# Substitutions in a nanobody designed against a DUF1905 domain-containing protein

The target was a DUF1905 domain-containing protein from the Terrabacteria group.

Target sequence: MSIVFDSKLEIIESYYIIRIPSTSSEKLPSRGMVMIEGILNGVAFHTPVEPDGKGSHWFKLDENLIKDVEVSAGDTVSLSIEPVSDWYEPDMPEDFMIAIHEAGLIDRWKEITPKAKWDWLRFIRSTKNPSTHQRRIEVACSKLQKGDTRPCCFDRSRCTIMDVSKSGILLD

Starting nanobody, numbered sequentially along the chain: EVQLQASGGGLVQAGGSLRLSCAASRSISSLIILGWYRQAPGKQRELVASIRSDDIKDYPDSVKGRFAISRDNAENTVYLQMNSLKPEDTAVYYCNTRELGNREFWGQGTQVTVSS

Co-folded model of the target and the binder:
Amino acid sequence: MSIVFDSKLEIIESYYIIRIPSTSSEKLPSRGMVMIEGILNGVAFHTPVEPDGKGSHWFKLDENLIKDVEVSAGDTVSLSIEPVSDWYEPDMPEDFMIAIHEAGLIDRWKEITPKAKWDWLRFIRSTKNPSTHQRRIEVACSKLQKGDTRPCCFDRSRCTIMDVSKSGILLD
Amino acid sequence: EVQLQASGGGLVQAGGSLRLSCAASRSISSLIILGWYRQAPGKQRELVASIRSDDIKDYPDSVKGRFAISRDNAENTVYLQMNSLKPEDTAVYYCNTRELGNREFWGQGTQVTVSS
């Protein structure tokens, strides 16, 4: 079931981002993070879409995709997206993967679902404070040692990329 | 609709190499994933190599280190370089792609025969 919309390519804090119109966001299977596959101006990509803290979704485009489609900030782009149930693996921070390795958790990490791995990433990156970041890595390792597969007790409805959010709400 | 044309098969001695090509009827940059599968007589079709739109590649252990998938977006072509070929690599090789919406498209197969 393809969700088709146009959107304006924006820059927030050096990130190229796409806001999903609320009428399109309503068609997504969750108000939280959703993994999608998409076509942007004829070029295939995949990304998680994140809650924007306003009841809709947004996502970041990487620089290589933007170069391939030859668009500039302010341009209107055509998107066709679909949610996927088989989540792509996240690129985890190097410091987290070192901690996983040092805690003897590599086999455990391979066993949890990609969606669970994305939940751990959201848990870790929802702070800009370095000491809180490190503490969250330690909490994640402790919970994984105990047999938990995903974090609990964080607000899935808010933007977790603090470079583009204020109080969990995507910047204007 | 995507049409795929696989070519490059043939007879080769064990230890030899072949390069398969798969030409697509439209821009491969619009395709979610491209891959090569093979099917030997009496066996199920199996994945041999895949390449995602972000260039992440995947191989089963049986060919890892010997086979390499690549693509050329300008030529709308996907390649499979097969090195250190073994008789058990003998099969019909198919290229395949999936576009948005889980629609799959398959090329006609090309025969690879590895003699001892």

Every structure and every effect on binding described here came from computation, not from experiment.

1. We begin with three substitutions in the binder's CDR1: Ser30 to Lys, Leu31 to Phe and Ile32 to Thr. The outcome for predicted binding was a large decline from the baseline, our starting nanobody. Ile32 had rested against the target's Glu37, while Ser30 and Leu31 only grazed the region around target Ala44. The variant had no reliable pose, so no substitution could be singled out.

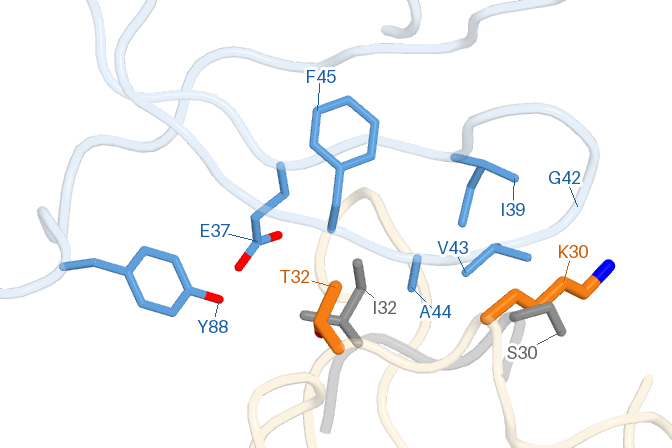
Ile32 to Thr and Ser30 to Lys, overlaid on the baseline pose near target Glu37, Ile39 and Ala44, with old side chains gray, new ones orange and target residues blue. Here and below, any dashes link polar atoms that lie close in one sampled model; the text goes by what most predictions agree on, which may be fewer bonds.

2. The next design combined Ser30 to Met in CDR1 with Ser53 to Phe and Asp54 to Thr in CDR2. Modelled with the target, it seemed a much weaker binder. Ser53 had sat against target Ala44 and Asp54 against target His46, both on one strand. A phenyl ring may have crowded that strand, but this design could not be placed with confidence and had two other possible culprits.

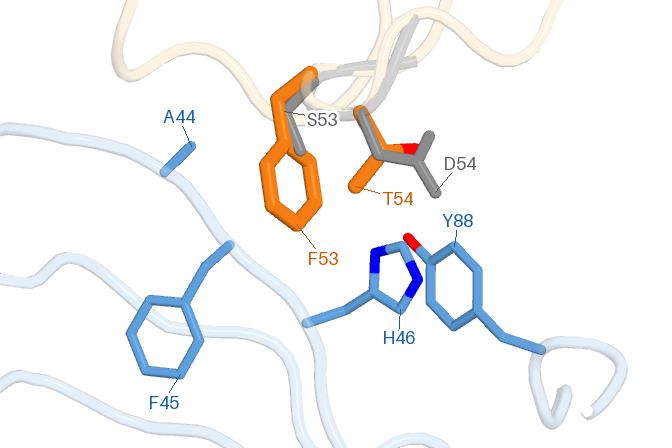
Ser53 to Phe and Asp54 to Thr, overlaid on the baseline pose beside target Ala44, Phe45 and His46.

3. Changing Arg52 to Ile in CDR2, with Arg98 to Ala and Gly101 to Asn in CDR3, greatly hindered predicted binding. Arg52 had hydrogen-bonded to the target's His46 and leaned on its Tyr88, and Arg98 had formed a salt bridge with target Glu37. Neither replacement could supply those polar bonds. Gly101 had only brushed target Glu82. No dependable pose emerged to separate the three effects.

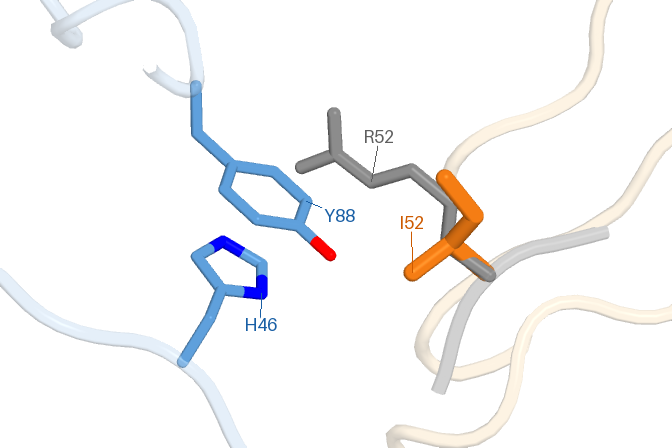
Arg52 to Ile, overlaid on the baseline pose near target His46 and Tyr88.

4. A single substitution was made in CDR3, Leu100 to Tyr, and predicted binding fell sharply. Leu100 had nestled across two target strands, touching Glu37, Gly38 and Ile39 on one and Ser80 and Glu82 on the other. The tyrosine variant had no convincing placement. Perhaps a rigid ring tipped with a hydroxyl fitted this patch less well than leucine's branched hydrocarbon.

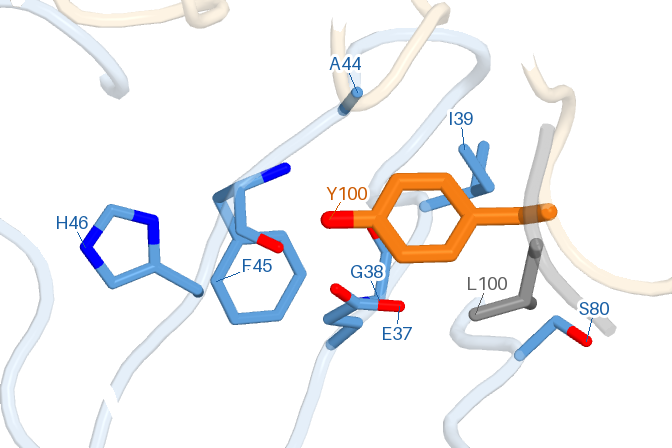
Leu100 to Tyr, overlaid on the baseline pose near target Glu37, Gly38, Ile39 and Ser80.

5. The design carrying Arg52 to Leu, Ser53 to Thr and Arg98 to Gln appeared to be a far weaker binder in the model. Its position on the target was uncertain. Both arginines were gone again, and although glutamine can hydrogen-bond, it lacks the charge for a salt bridge with target Glu37. The modest enlargement at binder position 53, beside target Ala44, could not be judged in that company.

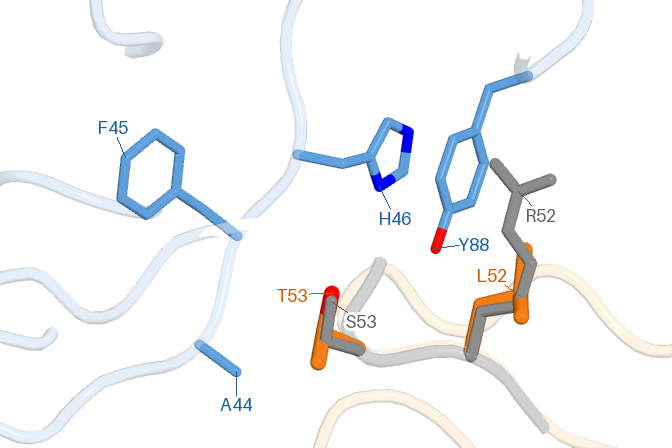
Arg52 to Leu and Ser53 to Thr, overlaid on the baseline pose near target Ala44, His46 and Tyr88.

6. For this binder, Ser53 to Glu alone badly hurt predicted binding. The serine had lain close against the target's Ala44, and with glutamate no trustworthy complex formed. A long, charged side chain may have had too little room there, or too little access to water.

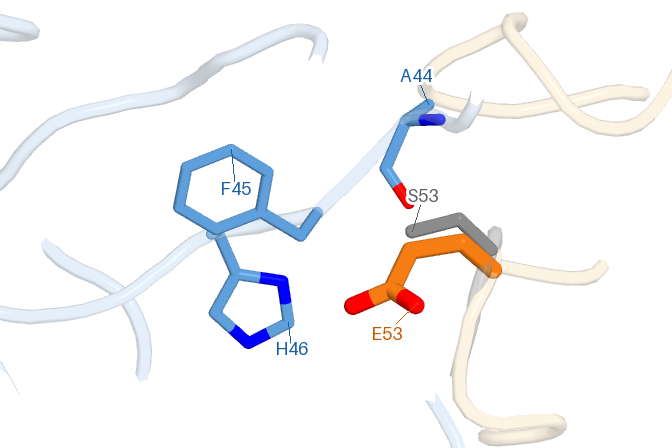
Ser53 to Glu, overlaid on the baseline pose beside target Ala44, Phe45 and His46.

7. Next, Gly101 to Asn was made by itself, and the result was a steep drop in predicted binding. Glycine's faint contact with target Glu82 hardly explained why the pose became unreliable. Glycine can adopt backbone angles that are costly for most residues, so it may have helped CDR3 present the neighbouring Leu100. This substitution could have been enough to undermine design 3.

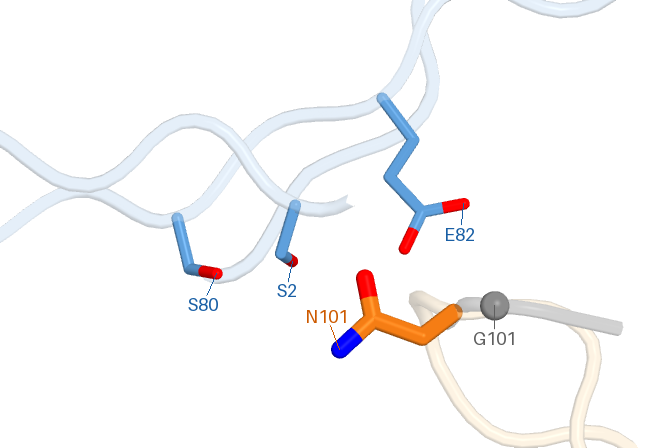
Gly101 to Asn, overlaid on the baseline pose near target Ser2, Ser80 and Glu82.

8. The Arg98 to Ile variant, modelled with the target, looked like a much poorer binder. Isoleucine offered no positive charge to target Glu37, and no clear binding mode remained. With Arg98 changed in isolation, we could reasonably infer that its salt bridge helped anchor the complex, which also fitted designs 3 and 5.

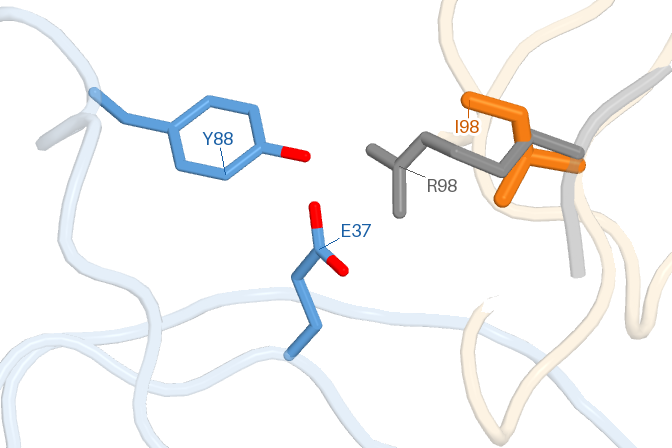
Arg98 to Ile, overlaid on the baseline pose near target Glu37 and Tyr88.

9. Back in CDR1, Ser29 to Pro, Ser30 to Gly and Ile32 to His together strongly hindered predicted binding. The backbone of Ser29 had hydrogen-bonded to the backbone of target Ala44. Proline restricts the backbone and has no amide hydrogen, glycine loosens it, and histidine put a polar ring where Ile32 had met target Glu37. Any of these might explain why the model could not settle on a pose.

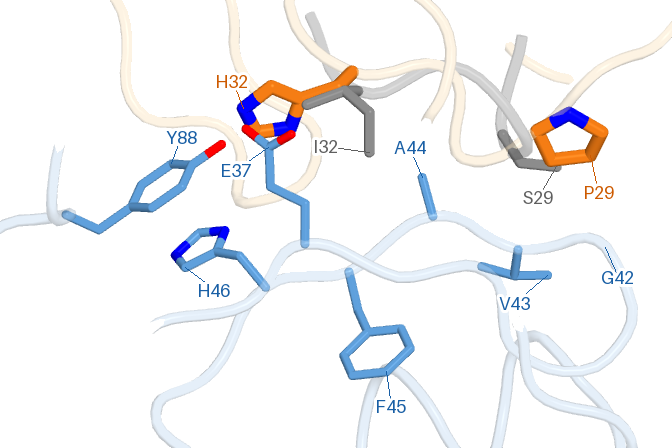
Ile32 to His and Ser29 to Pro, overlaid on the baseline pose near target Glu37, Val43 and Ala44.

10. Ser30 to Val was then made alone, and predicted binding declined severely. Serine had only skimmed the target's Ile39, Gly42 and Ala44, so its contacts gave little warning that the pose would become doubtful. A small polar residue may have suited the shape of the loop. Designs 1, 2 and 9 had also given up this serine.

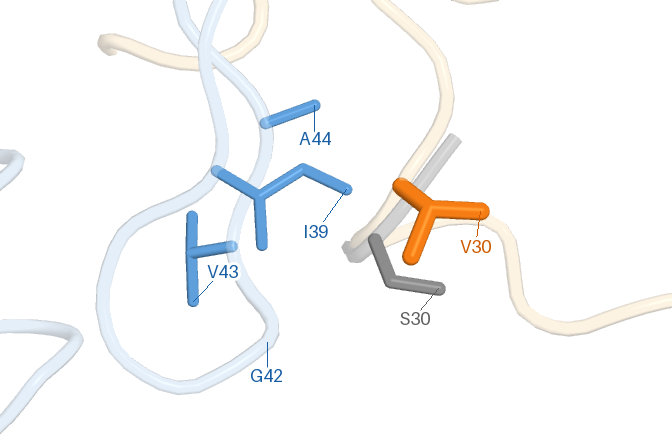
Ser30 to Val, with target Ile39, Gly42, Val43 and Ala44.

11. The Leu31 to Phe variant, modelled in the complex, seemed a stronger binder. Both leucine and phenylalanine made only glancing contact with target Ala44, so the contacts did not explain the gain. The same substitution had been part of design 1, whose decline now pointed toward its other changes. Phe31 was carried forward in the new baseline.

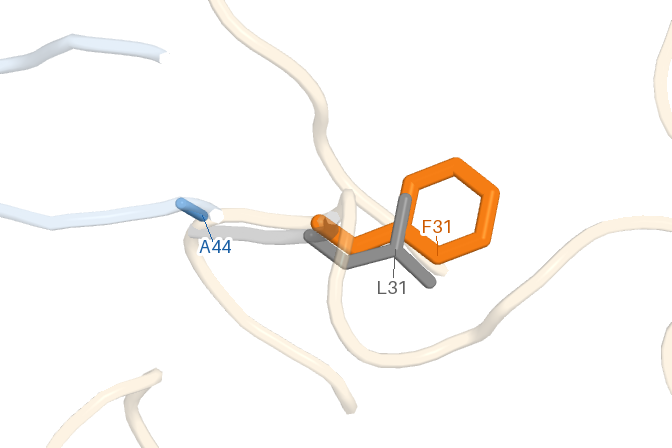
Leu31 to Phe, with target Ala44.

12. On this baseline, Ser29 to Arg in CDR1 helped predicted binding. Arginine kept the backbone hydrogen bond with target Ala44, packed against target Val43 and hydrogen-bonded to the backbone of Asp68, in a target helix. Its long stem and polar tip probably reached partners that serine could not. Elsewhere, the binder's Arg52 lost its hydrogen bond to target His46, which suggested that bond was dispensable. Arg29 joined the baseline.

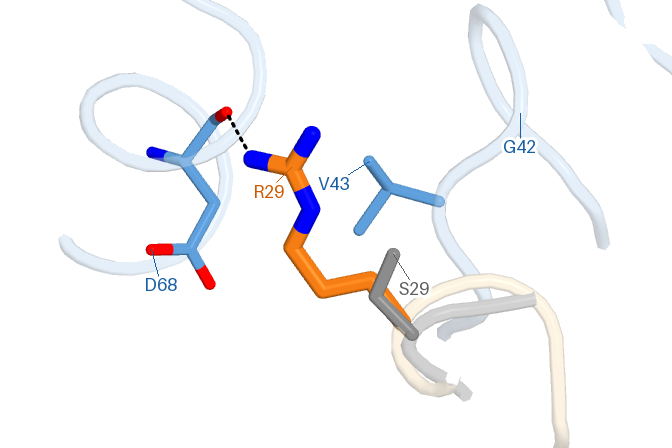
Ser29 to Arg, with target Gly42, Val43 and Asp68.

13. Three substitutions were made in CDR2: Ser53 to Thr, Asp54 to Gly and Lys57 to Ile. The outcome for predicted binding was an improvement. Thr53 kept serine's contact with target Ala44, added packing on Phe45 and hydrogen-bonded to His46, plausibly because it gained a methyl group while keeping a hydroxyl. Position 54 only brushed His46 before and after, and position 57 had no lasting target contact. The binder's Ile56 replaced Arg52 against target Tyr88. Thr53 made an attractive explanation, but it was never tested alone, and it had not rescued design 5. All three entered the baseline.

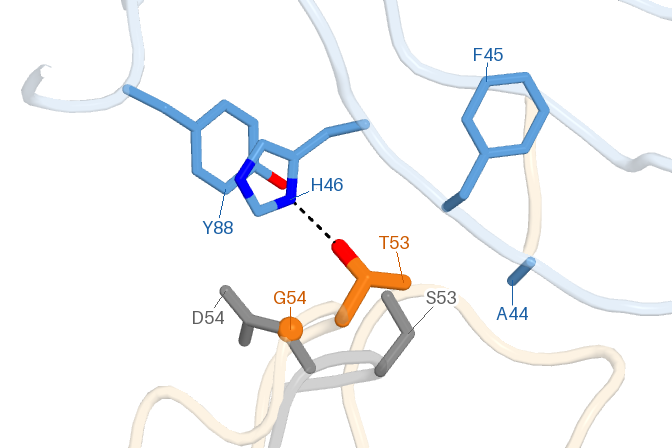
Ser53 to Thr and Asp54 to Gly, with target Ala44, Phe45, His46 and Tyr88.

14. The Leu100 to Trp variant in CDR3 was, by the modelling, a weaker binder. Tryptophan kept all of leucine's partners and also reached target Ser2, while the binder's Arg52 regained contact with target Tyr88. These extra contacts did not explain the decline. Tryptophan held a pose where the smaller tyrosine had not, though on a different baseline, so shape may have mattered more than bulk. Leu100 stayed.

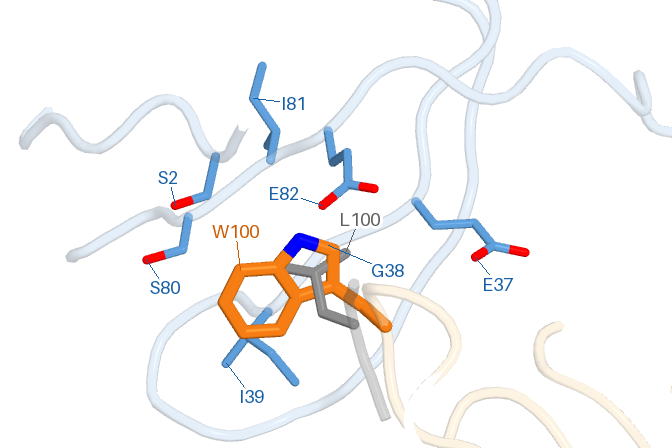
Leu100 to Trp, with target Ser2, Glu37, Ile39, Ser80 and Glu82.

15. Together, Arg29 to Lys, Leu100 to Glu and Gly101 to Asp greatly hindered predicted binding. In the baseline, Arg29 now packed on target Asp68 as well as bonding to its backbone, and the backbone of Gly101 hydrogen-bonded to target Glu82. Lysine kept the positive charge, but two new acids faced the target's Glu37 and Glu82. Repulsion was plausible, although without a credible pose the blame could not be divided.

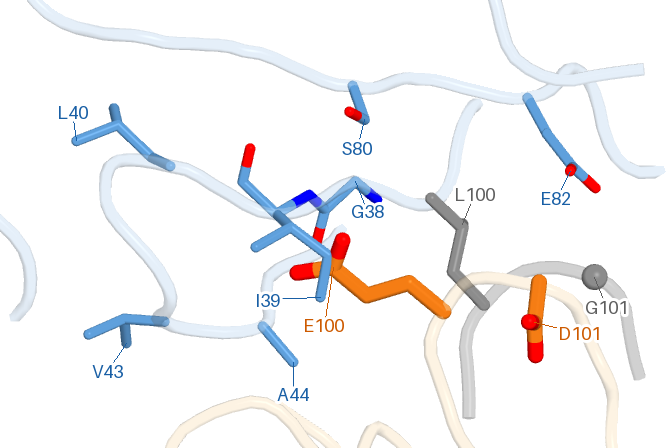
Leu100 to Glu and Gly101 to Asp, overlaid on the baseline pose near target Ile39, Ser80 and Glu82.

16. Leu100 to Glu was made on its own, and predicted binding again dropped steeply, leaving no reliable complex. The substitution traded leucine's nonpolar packing for a negative charge between the target's Glu37 and Glu82, probably a poor exchange on both counts. It could have accounted for design 15 by itself, so the effect of Lys29 remained unknown.

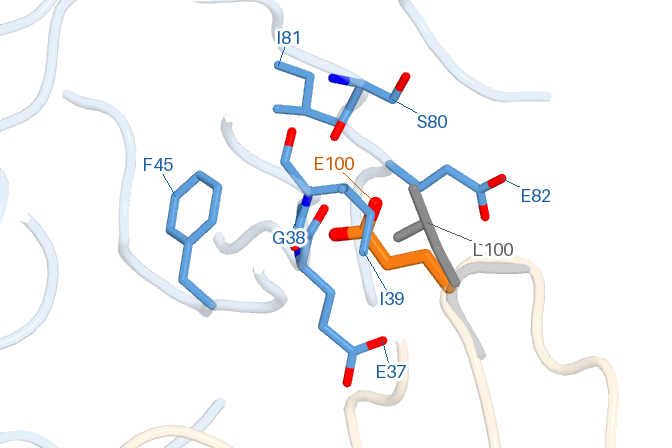
Leu100 to Glu, overlaid on the baseline pose near target Glu37, Ile39, Ser80 and Glu82.

17. The design with Gly54 to Ser, Arg98 to Trp and Leu100 to Pro seemed a far weaker binder when modelled, and its placement was uncertain. Gly54 had scarcely met target His46. Tryptophan, however, could not replace the salt bridge to target Glu37, and proline shortened the side chain that had spanned two target strands. Both CDR3 positions had already proved sensitive, making them the likelier causes.

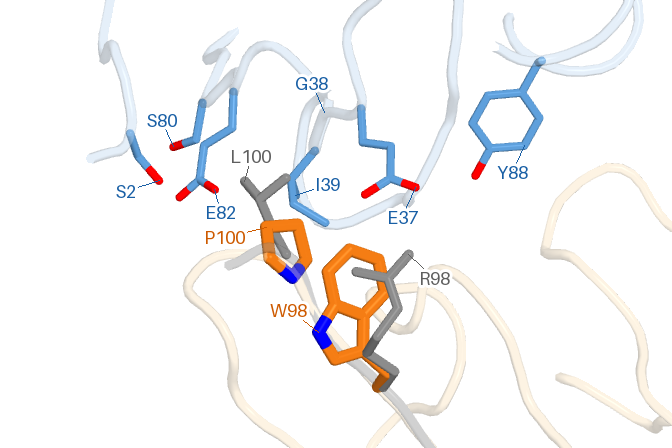
Leu100 to Pro and Arg98 to Trp, overlaid on the baseline pose near target Glu37, Ile39, Glu82 and Tyr88.

Design 13 was therefore the best overall, carrying Ser29 to Arg, Leu31 to Phe, Ser53 to Thr, Asp54 to Gly and Lys57 to Ile. Its predicted binding was far better than that of the starting nanobody, and its interface was modelled with confidence.

Final sequence: EVQLQASGGGLVQAGGSLRLSCAASRSIRSFIILGWYRQAPGKQRELVASIRTGDIIDYPDSVKGRFAISRDNAENTVYLQMNSLKPEDTAVYYCNTRELGNREFWGQGTQVTVSS

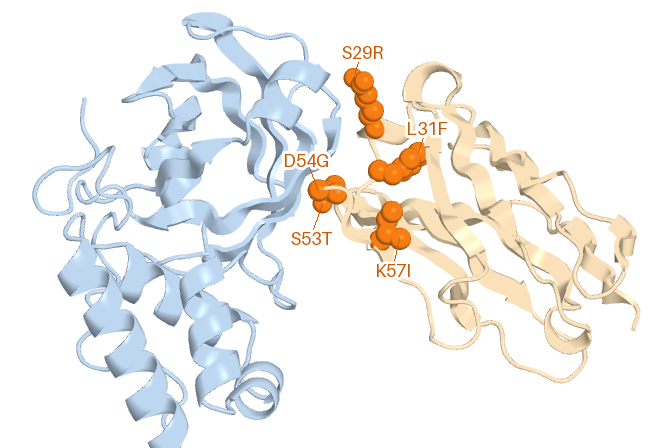
The whole final complex, with the target pale blue, the binder pale orange and side chains that differ from the start as orange spheres.

So what did this target want from a binder? In CDR3, the predictions favored positively charged Arg98 opposite target Glu37, aliphatic Leu100 across the strands bearing target Ile39 and Ser80, and Gly101 with its backbone bonded to target Glu82. In CDR1, they favored Arg29, pairing with the backbone of target Ala44 and reaching Asp68, followed by a small Ser30 and an aromatic Phe31, whose benefit was unexplained. In CDR2, they favored the combination that set a compact, hydroxyl-bearing Thr53 against target Ala44, Phe45 and His46. Nonpolar Ile32, against target Glu37 and Ala44, and Ile56, against target Tyr88, completed the interface, though neither was tested alone.

The predictions argued against removing the charge at binder position 98, placing acids at 53 or 100, putting aromatic rings at 100, and replacing Ser30 or Gly101, however light their contacts first appeared.